Side-chain swaps in a nanobody against a Spirosoma sigma factor domain protein

The target is the RNA polymerase sigma factor 70 region 4 type 2 domain-containing protein from Spirosoma.

Target sequence: MYQVADTISNDNRELLATEEPLALSEYSSVVRDGLRQLSVQRRLVFTLRSEQGLSNEEVAEKLQIPVSLVKTQYYNACRFLRDYLRQHAGVKAMLVVMTTFCN

Starting nanobody, numbered sequentially along the chain: EVQLVESGGGLVRAGGSLRLSCAASLRTSDGGDYAMGWFRQDPGKEREFVAAISMLLGTTSYPDSVKGRFTISKDNARNAVYLQMNNLKPEDTAVYYCAVDELGLLGLFPYDYWGQGTQVTVSS

Folding the sequences together gives this model.
């Protein structure tokens, strides 16, 4: 069951509807560039948490690492991606992507 | 660049089954995961996500419309995925595309590479 598309809140959808919206797919290149700069483990944690919706505990079990490391890696991945998007694509792009992936 | 070869499409009666196959010529990853998946498209409409699997970790994702009827599986030795489609309905009629995402993303962004598609037709 795929639920990532449902993580956009009603407030965020209203924001997107009140301006000429860019499709999330238009940010694909800059998001991928940012994700490529993460370490392999950090990228795995990010995708399991943000796209596949696993809890920190589920990611820890699947990757066989401590939950505390999952939390740290996820925080660092999201912080890096936020900063990367702000710098390379602007605040609006950063807000759209971060509300989708890093609530 | 990745090349994808799909097979297994065809005509089947409602309630029947088909199995789609796709092999990818993927050069390498940096030790990270990557995703292979299936999308489908009616003429004039956007592609619809059908199923995906991460090739390293084996996590799967399906929309509600196919959950319980379709199963994606992988063969890492052949760098291939299979879509088992059971209890097919006329609304499953579409061109089915195999796709690869080099970063293991399972569906929010368009995938990096796409096959040519295989027709699946379900008659009542």
């Amino acid at each position: 069951m795929y639920q990532v598309a449902d993580t956009i809140s009603n407030d965020n959808r209203e924001l997107l509807a009140t301006e000429e919206p860019l499709a999330l797919s238009e940010y694909s290149s800059v998001v991928r560039d940012g994700l490529r700069q993460l370490s392999v483990q950090r990228r795995l944690v990010f995708t399991l948490r943000s796209e596949q919706g696993l809890s920190n505990e589920e990611v820890a079990e699947k990757l066989q690492i401590p939950v505390s490391l999952v939390k740290t890696q996820y925080y660092n991945a999201c912080r890096f991606l936020r900063d990367y998007l702000r710098q390379h694509a602007g605040v609006k792009a950063m807000l759209v992507v971060m509300t989708t992936f890093c609530n | 660049e990745v090349q994808l070869v799909e097979s297994g499409g065809g005509l089947v009666r409602a309630g029947g089954s088909l199995r789609l196959s796709c092999a990818a010529s993927l050069r390498t990853s940096d030790g990270g995961d990557y995703a292979m998946g299936w999308f489908r498209q009616d003429p004039g409409k956007e592609r619809e996500f059908v199923a995906a699997i991460s090739m390293l970790l084996g996590t799967t994702s399906y929309p509600d419309s196919v959950k319980g009827r379709f199963t994606i599986s992988k063969d890492n030795a052949r760098n291939a995925v299979y879509l088992q489609m059971n209890n097919l309905k006329p609304e499953d009629t579409a061109v089915y595309y195999c796709a690869v995402d080099e970063l293991g993303l399972l569906g929010l962004f368009p995938y990096d590479y796409w096959g040519q598609g295989t027709q699946v037709t379900v008659s009542s």

Every structure and verdict here comes from computed predictions of the interface, with no affinity measured.

1. Q: Which tag fits a binder mutant combining Gly32→Leu in CDR1 with Gly104→Pro, Leu105→His and Phe109→Tyr in CDR3: better, worse or tie?

A: Worse, and by a wide predicted margin. In the starting binder, Leu105 rests against target Leu35 and Glu51, while Phe109 lies on target Leu24, Ser28, Val31 and Phe101. The mutant cannot be placed reliably. More polar groups may suit these largely oily surfaces poorly, and proline may distort the loop, but no single swap can be blamed. The starting design remains the incumbent, the best so far.

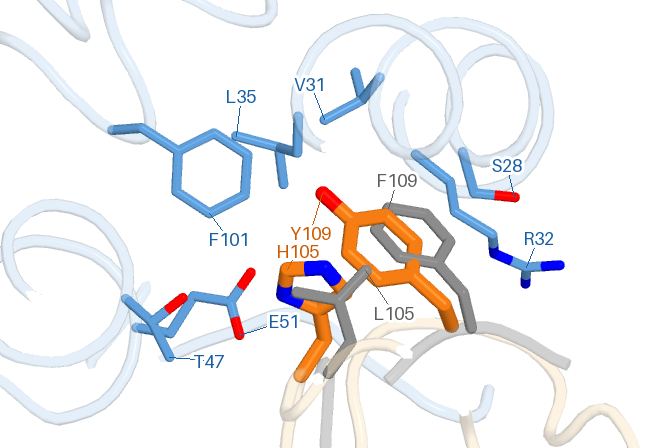
Binder swaps Phe109→Tyr and Leu105→His, old side chains gray and new ones orange, with target residues including Val31, Leu35, Glu51 and Phe101 in blue. The close-ups each come from a single predicted structure, whose polar contacts are dashed; some don't hold up in repeat predictions, and the text doesn't count them.

2. Q: Could Asp33→Leu in CDR1 give the binder a tighter hold on the target?

A: No, the predicted hold is looser. Binder Asp33 only grazes target Leu44. Leucine might seem a natural partner there, yet the mutant has no dependable docked position, and so faint an original contact does not explain the loss.

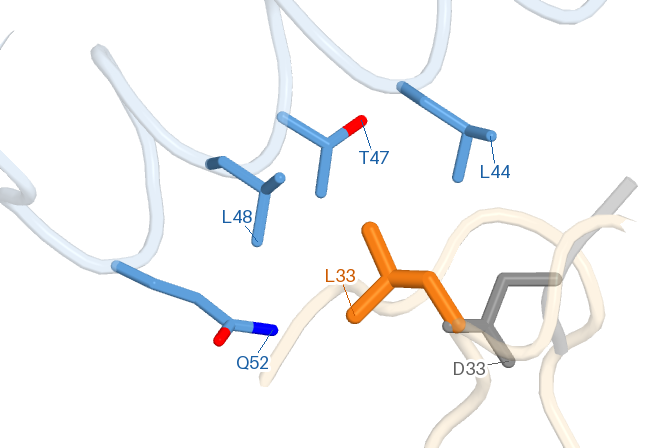
Binder Asp33→Leu with target Leu44, Thr47, Leu48 and Gln52.

3. Q: Is the CDR3 mutant Leu103→Tyr worth pursuing for binding?

A: No, it is predicted to bind worse. Binder Leu103 nestles among target Arg32, Leu35, Arg36 and Arg43. Arginine has a hydrocarbon stem that can cradle leucine, and a larger, stiffer tyrosine may fit badly, though the mutant's placement is too uncertain to confirm this.

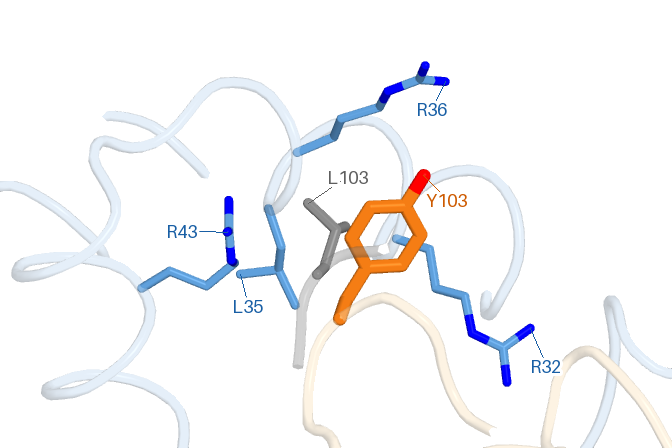
Binder Leu103→Tyr with target Arg32, Leu35, Arg36 and Arg43.

4. Q: Is Leu108→Trp in CDR3 better, worse or a tie?

A: A predicted tie, so the incumbent stays. Binder Leu108 leans on target Phe101. Tryptophan keeps that contact, spreads onto target Ser50, Glu51 and Thr100, and adds a backbone hydrogen bond with Glu51. Binder Leu56 also meets target Leu44. A broader footprint is not automatically a better one.

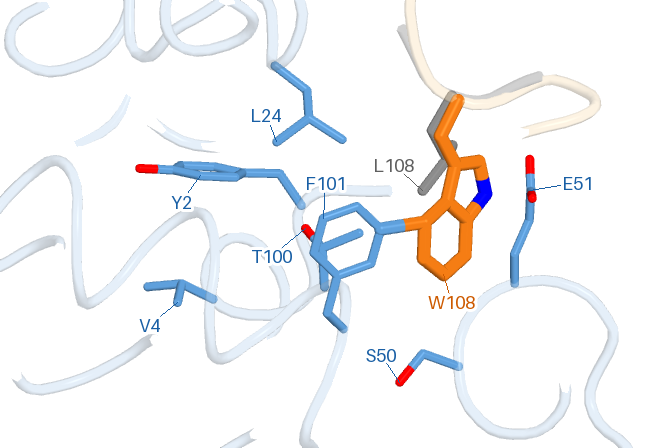
Binder Leu108→Trp with target residues including Ser50, Glu51, Thr100 and Phe101.

5. Q: Could Phe109→Leu in CDR3 tighten the binder's hold?

A: No, the modelled hold stays similar, and the swap is not kept. Leucine covers target Leu24, Ser28, Val31 and Phe101 as phenylalanine does, and also reaches target Arg32. This patch apparently does not require an aromatic ring at position 109.

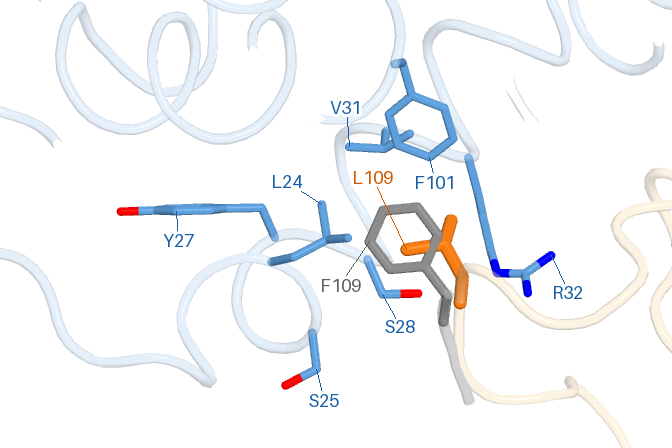
Binder Phe109→Leu with target residues including Leu24, Ser28, Val31 and Phe101.

6. Q: Is a CDR3 mutant with Leu103→Trp, Leu106→Lys, Phe109→Glu and Pro110→Ser worth pursuing?

A: No, its predicted binding is far worse. The swaps alter the binder's contacts with target Leu35 and nearby arginines (from Leu103), Gln52 (from Leu106), the Val31 patch (from Phe109) and Ser25 (from Pro110). No trustworthy complex emerges. Bulk at 103 and a charge facing an oily patch are plausible causes, but neither is isolated here.

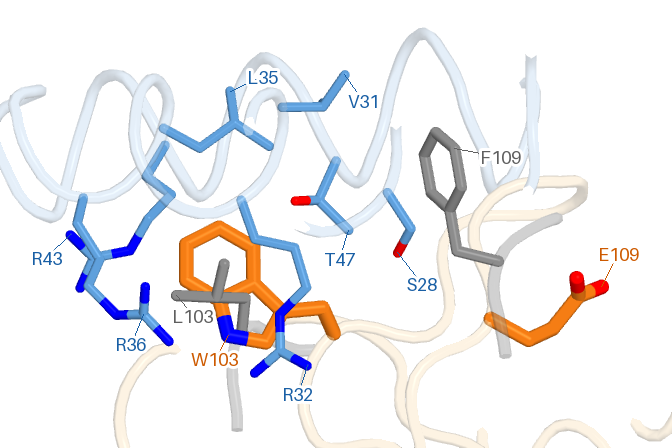
Binder Leu103→Trp and Phe109→Glu with target residues including Val31, Arg32, Leu35 and Arg43.

7. Q: How should Gly107→Arg, Leu108→Phe, Phe109→Gly and Pro110→Asp, together in CDR3, be tagged: better, worse or tie?

A: Better in the prediction, and all four swaps enter the incumbent. Binder Arg107 keeps the backbone hydrogen bond with target Glu51, and Phe108 adds its own while still touching target Phe101. Gly109 gives up the oily patch. Asp110 forms a hydrogen bond with target Ser28 and a salt bridge with target Arg32, where proline had a backbone bond to Arg32. Contacts also shift in CDR2, and the gain belongs to the set as a whole.

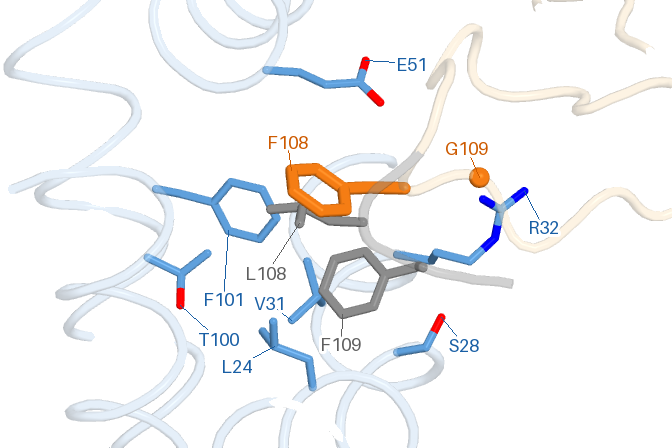
Binder Leu108→Phe and Phe109→Gly with target residues including Leu24, Val31, Glu51 and Phe101.

8. Q: Could Leu57→Val in CDR2 give a tighter hold?

A: No, the computed hold is much the same, so leucine stays. The shorter valine keeps target Leu48 but loses target Leu44 and a backbone hydrogen bond with Lys62. Gains elsewhere may compensate: binder Leu103 touches target Arg43, and binder Asp112 pairs with target Arg36.

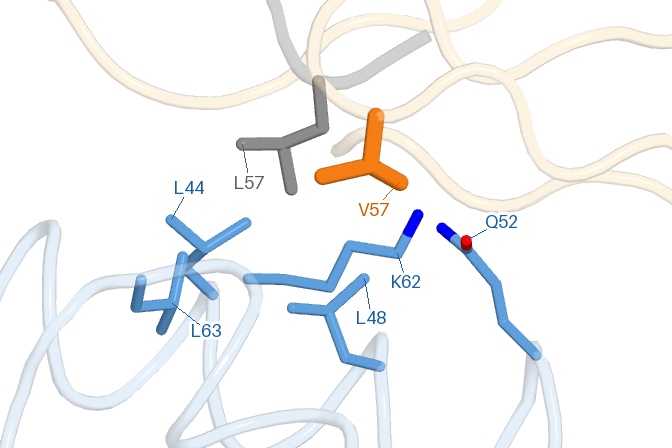
Binder Leu57→Val with target Leu44, Leu48, Gln52, Lys62 and Leu63.

9. Q: Is Gly109→Phe, restoring the binder's original residue, worth pursuing?

A: Not for binding, which is predicted to be about unchanged. The ring returns to target Leu24, Ser28, Val31 and Phe101, but binder Asp110 loses its hydrogen bond to Ser28 and its close fit against target Arg32. The two neighbours may compete for this surface. Glycine stays.

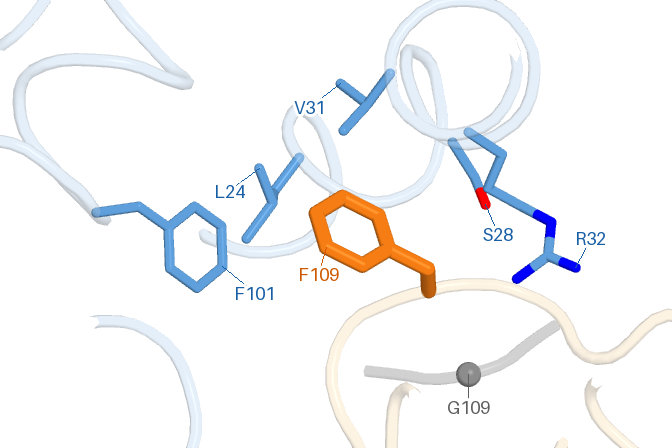
Binder Gly109→Phe with target Leu24, Ser28, Val31, Arg32 and Phe101.

10. Q: Do Thr59→Leu and Thr60→Ile in CDR2, with Leu103→Ile and Gly104→Leu in CDR3, come out better, worse or tied?

A: Far worse, by prediction. In the incumbent, Leu103 lies against target Arg32 and Arg36, Gly104 brushes target Thr47 and Glu51, and the two binder threonines make little or no contact. The mutant finds no convincing position. Reshaping 103 or crowding 104 could be responsible, but the effects cannot be separated.

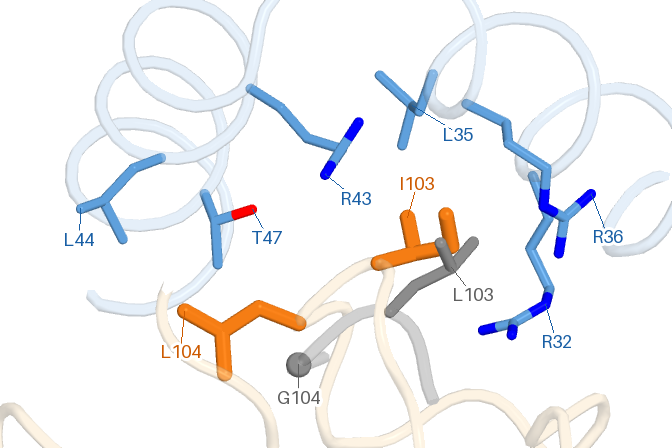
Binder Leu103→Ile and Gly104→Leu with target residues including Arg32, Arg36, Arg43 and Thr47.

11. Q: Could Asp110→Asn in CDR3 strengthen the hold?

A: No, a similar hold is expected, and the incumbent stands. Neutral asparagine still lies against target Arg32 but loses the salt bridge, along with the hydrogen bond to target Ser28. Those bonds seem to bring little net benefit, perhaps because water competes for the same groups.

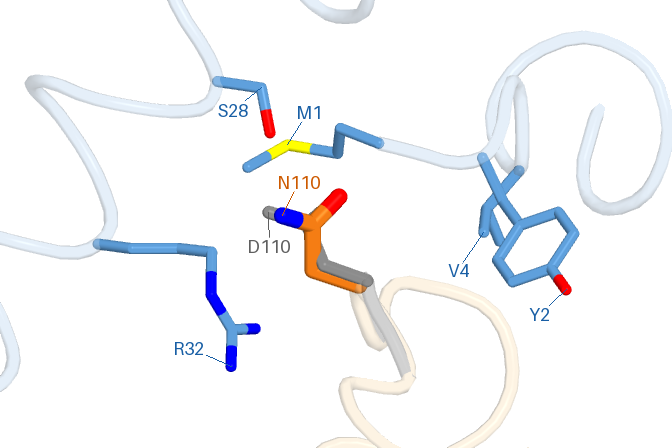
Binder Asp110→Asn with target residues including Ser28 and Arg32, the old binder laid onto the new pose.

12. Q: Is Asp110→Pro, a return to the binder's starting residue, worth pursuing?

A: Yes, it is predicted to bind better and becomes the incumbent. Proline gives up aspartate's polar bonds and only skims target Ser28 and Arg32, and binder Leu57 loses its backbone bond with target Lys62. However, binder Phe108 gains contact with target Val31 and a backbone hydrogen bond with Arg32. Proline's restricted backbone may help by positioning that nearby ring.

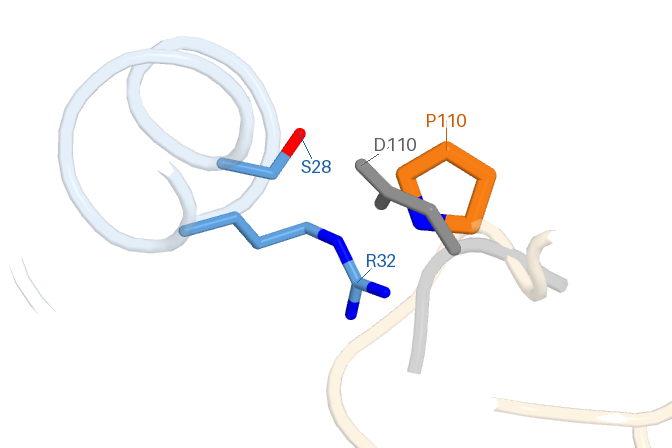
Binder Asp110→Pro with target Ser28 and Arg32.

13. Q: Which tag suits Arg107→Asn in CDR3: better, worse or tie?

A: Better, as computed, and Asn107 is carried forward. Both residues make a backbone hydrogen bond with target Glu51. Binder Asp30 gains target Val40, while binder Leu105 loses target Thr47 and binder Phe108 loses its backbone bond with Glu51. These mixed changes do not explain the improvement.

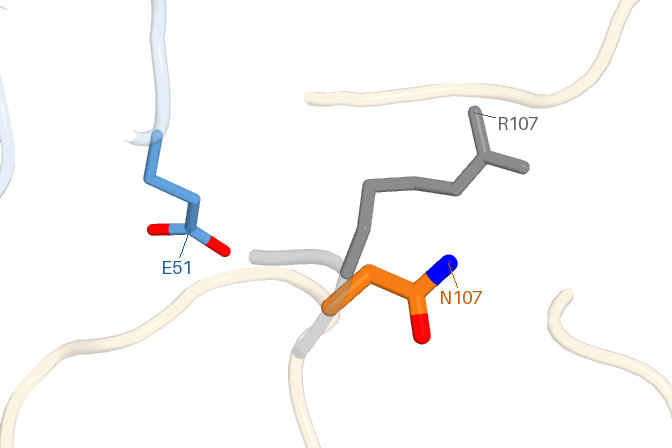
Binder Arg107→Asn with target Glu51.

14. Q: Could Gly104→Asp in CDR3 give the binder a tighter hold?

A: No, the predicted hold is far looser. Binder Gly104 lightly touches target Thr47 and Glu51, and the mutant cannot be docked with confidence. Aspartate may repel Glu51. Since proline and leucine here also appear in much poorer mutants, the broader need may be for glycine's small size or backbone freedom.

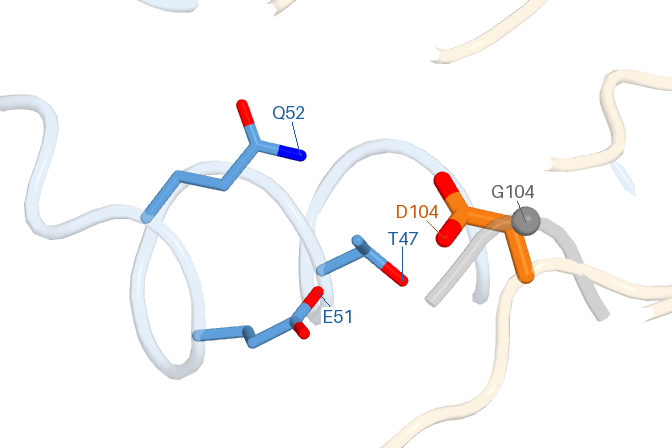
Binder Gly104→Asp, laid onto the incumbent's pose, with target Thr47, Glu51 and Gln52.

15. Q: Is a binder with Gly32→Tyr, Gly104→Leu, Gly109→Leu and Pro110→Ala worth pursuing?

A: No, it is expected to bind far worse. All four original residues make only glancing contacts: Gly32 with target Val40, Gly104 with target Thr47 and Glu51, and the others with target Ser28 and Arg32. The mutant's placement is unresolved. These residues may matter for loop shape, consistent with the single swaps at 104 and 110.

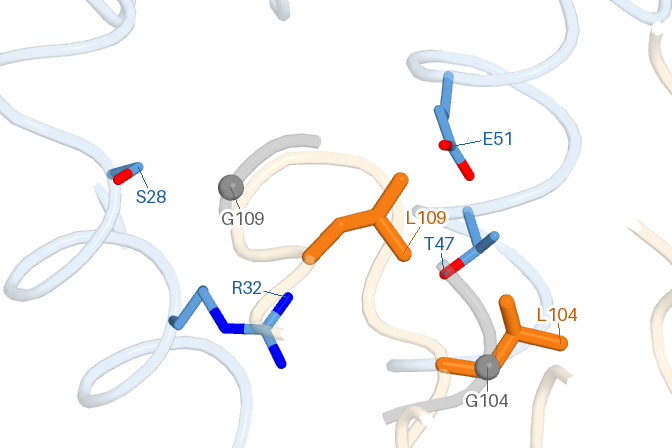
Binder Gly104→Leu and Gly109→Leu, laid onto the incumbent's pose, with target Ser28, Arg32, Thr47 and Glu51.

16. Q: Are Gly32→Asp, Met55→Trp, Asn107→Ile and Phe108→Gly, spread across the binder's three CDRs, jointly better, worse or a tie?

A: Worse, with a large predicted drop. Binder Phe108 now covers target Leu24, Ser28, Val31 and Phe101, the patch once held by Phe109. Gly32 and Met55 make little or no contact, and Asn107 has a backbone bond with target Glu51. Losing the ring is a likely cause, but simultaneous swaps and an unreliable complex leave that unproven.

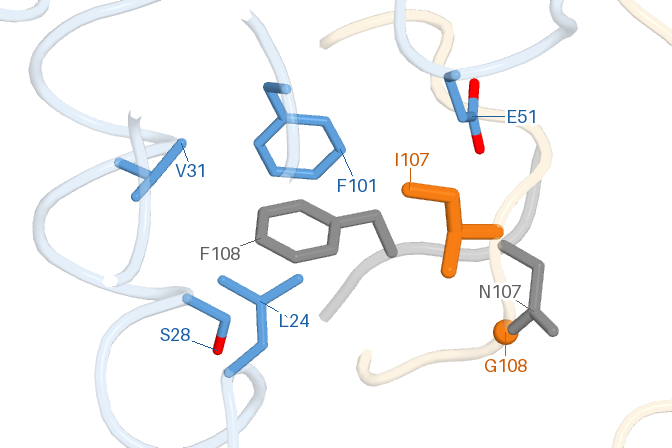
Binder Phe108→Gly and Asn107→Ile, laid onto the incumbent's pose, with target Leu24, Ser28, Val31, Glu51 and Phe101.

17. Q: Could Leu57→Lys in CDR2 tighten the hold?

A: No, the modelled hold is much looser. Binder Leu57 sits against target Leu48, Lys62 and Leu63. The mutant yields no credible arrangement, but lysine would bring a positive charge beside oily leucines and another lysine, which is probably unfavorable on both counts.

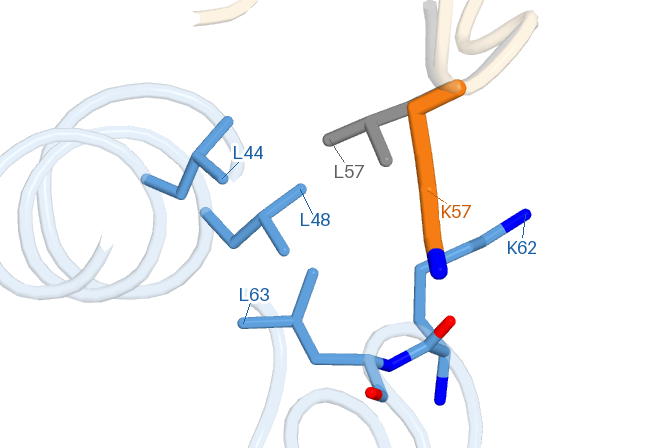
Binder Leu57→Lys, laid onto the incumbent's pose, with target Leu44, Leu48, Lys62 and Leu63.

18. Q: Is the CDR3 mutant Leu105→Phe worth pursuing?

A: No, its computed binding is worse. Binder Leu105 contacts target Arg32, Leu35 and Glu51. Phenylalanine keeps the latter two and reaches target Phe46 and Thr47, but loses Arg32. Both side chains are hydrophobic, so shape probably decides the difference.

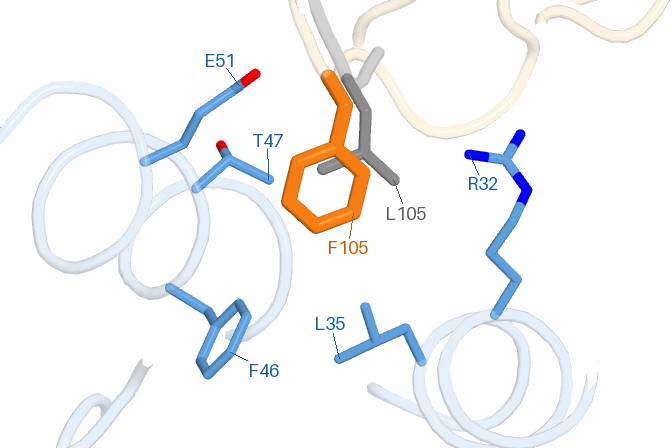
Binder Leu105→Phe with target Arg32, Leu35, Phe46, Thr47 and Glu51.

19. Q: On the present incumbent, is Leu57→Val in CDR2 better, worse or a tie?

A: Far better in the prediction, and it is kept. Valine retains target Leu48 and Lys62 while letting go of Leu63. Elsewhere, binder Asp33 gains a hydrogen bond with target Gln52, binder Gly104 gains a backbone bond with the same residue, and binder Leu105 regains target Thr47. The shorter side chain may let the loops settle closer. The same swap ties in mutant 8, so its value appears to depend on the intervening changes at 107 and 110.

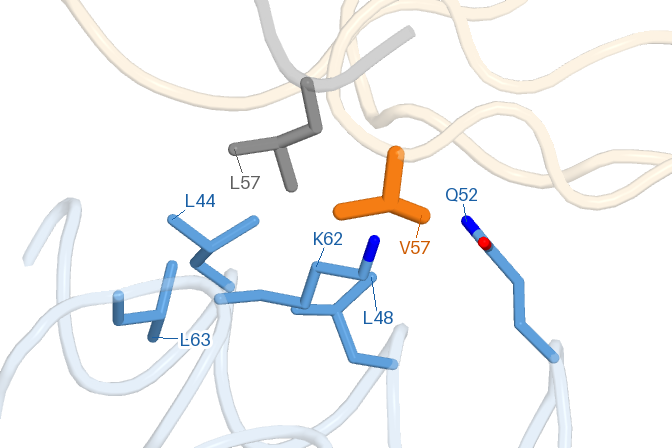
Binder Leu57→Val with target Leu44, Leu48, Gln52, Lys62 and Leu63.

The best design overall is mutant 19, which differs from the start by Leu57→Val, Gly107→Asn, Leu108→Phe and Phe109→Gly. Its interface is confidently modelled, and its predicted binding is far better than the starting nanobody's.

Final sequence: EVQLVESGGGLVRAGGSLRLSCAASLRTSDGGDYAMGWFRQDPGKEREFVAAISMLVGTTSYPDSVKGRFTISKDNARNAVYLQMNNLKPEDTAVYYCAVDELGLLNFGPYDYWGQGTQVTVSS

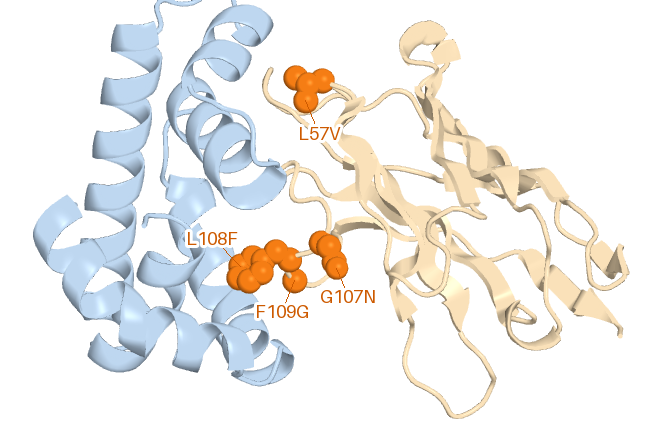
The whole final complex, with the target pale blue, the binder pale orange and side chains that differ from the start as orange spheres.

Against this target, the predictions favor a CDR3 with well-fitted hydrophobic side chains. Binder Leu103 lies among target Arg32, Arg36 and Arg43, and binder Leu105 against target Arg32, Leu35, Thr47 and Glu51. Binder Phe108 covers the target patch of Leu24, Val31 and Phe101, with proline preferred over aspartate at binder position 110 and asparagine over arginine at 107. Given that loop, CDR2 does best with a compact valine at 57, beside target Leu48 and Lys62.

Polar contacts surround this core. Binder residues 104, 106 and 107 make backbone hydrogen bonds with target Glu51 or Gln52, and binder Asp33 also bonds to Gln52. Binder Asp30, Asp101 and Asp112 form salt bridges with the target's arginines, although no swap tests their worth.

The predictions argue against aromatic bulk at binder positions 103 and 105, lysine at 57, leucine at 33, and replacing Gly104. They favor keeping the oily patch around target Val31 covered, but extra contacts alone, as with tryptophan at binder position 108, need not improve predicted binding.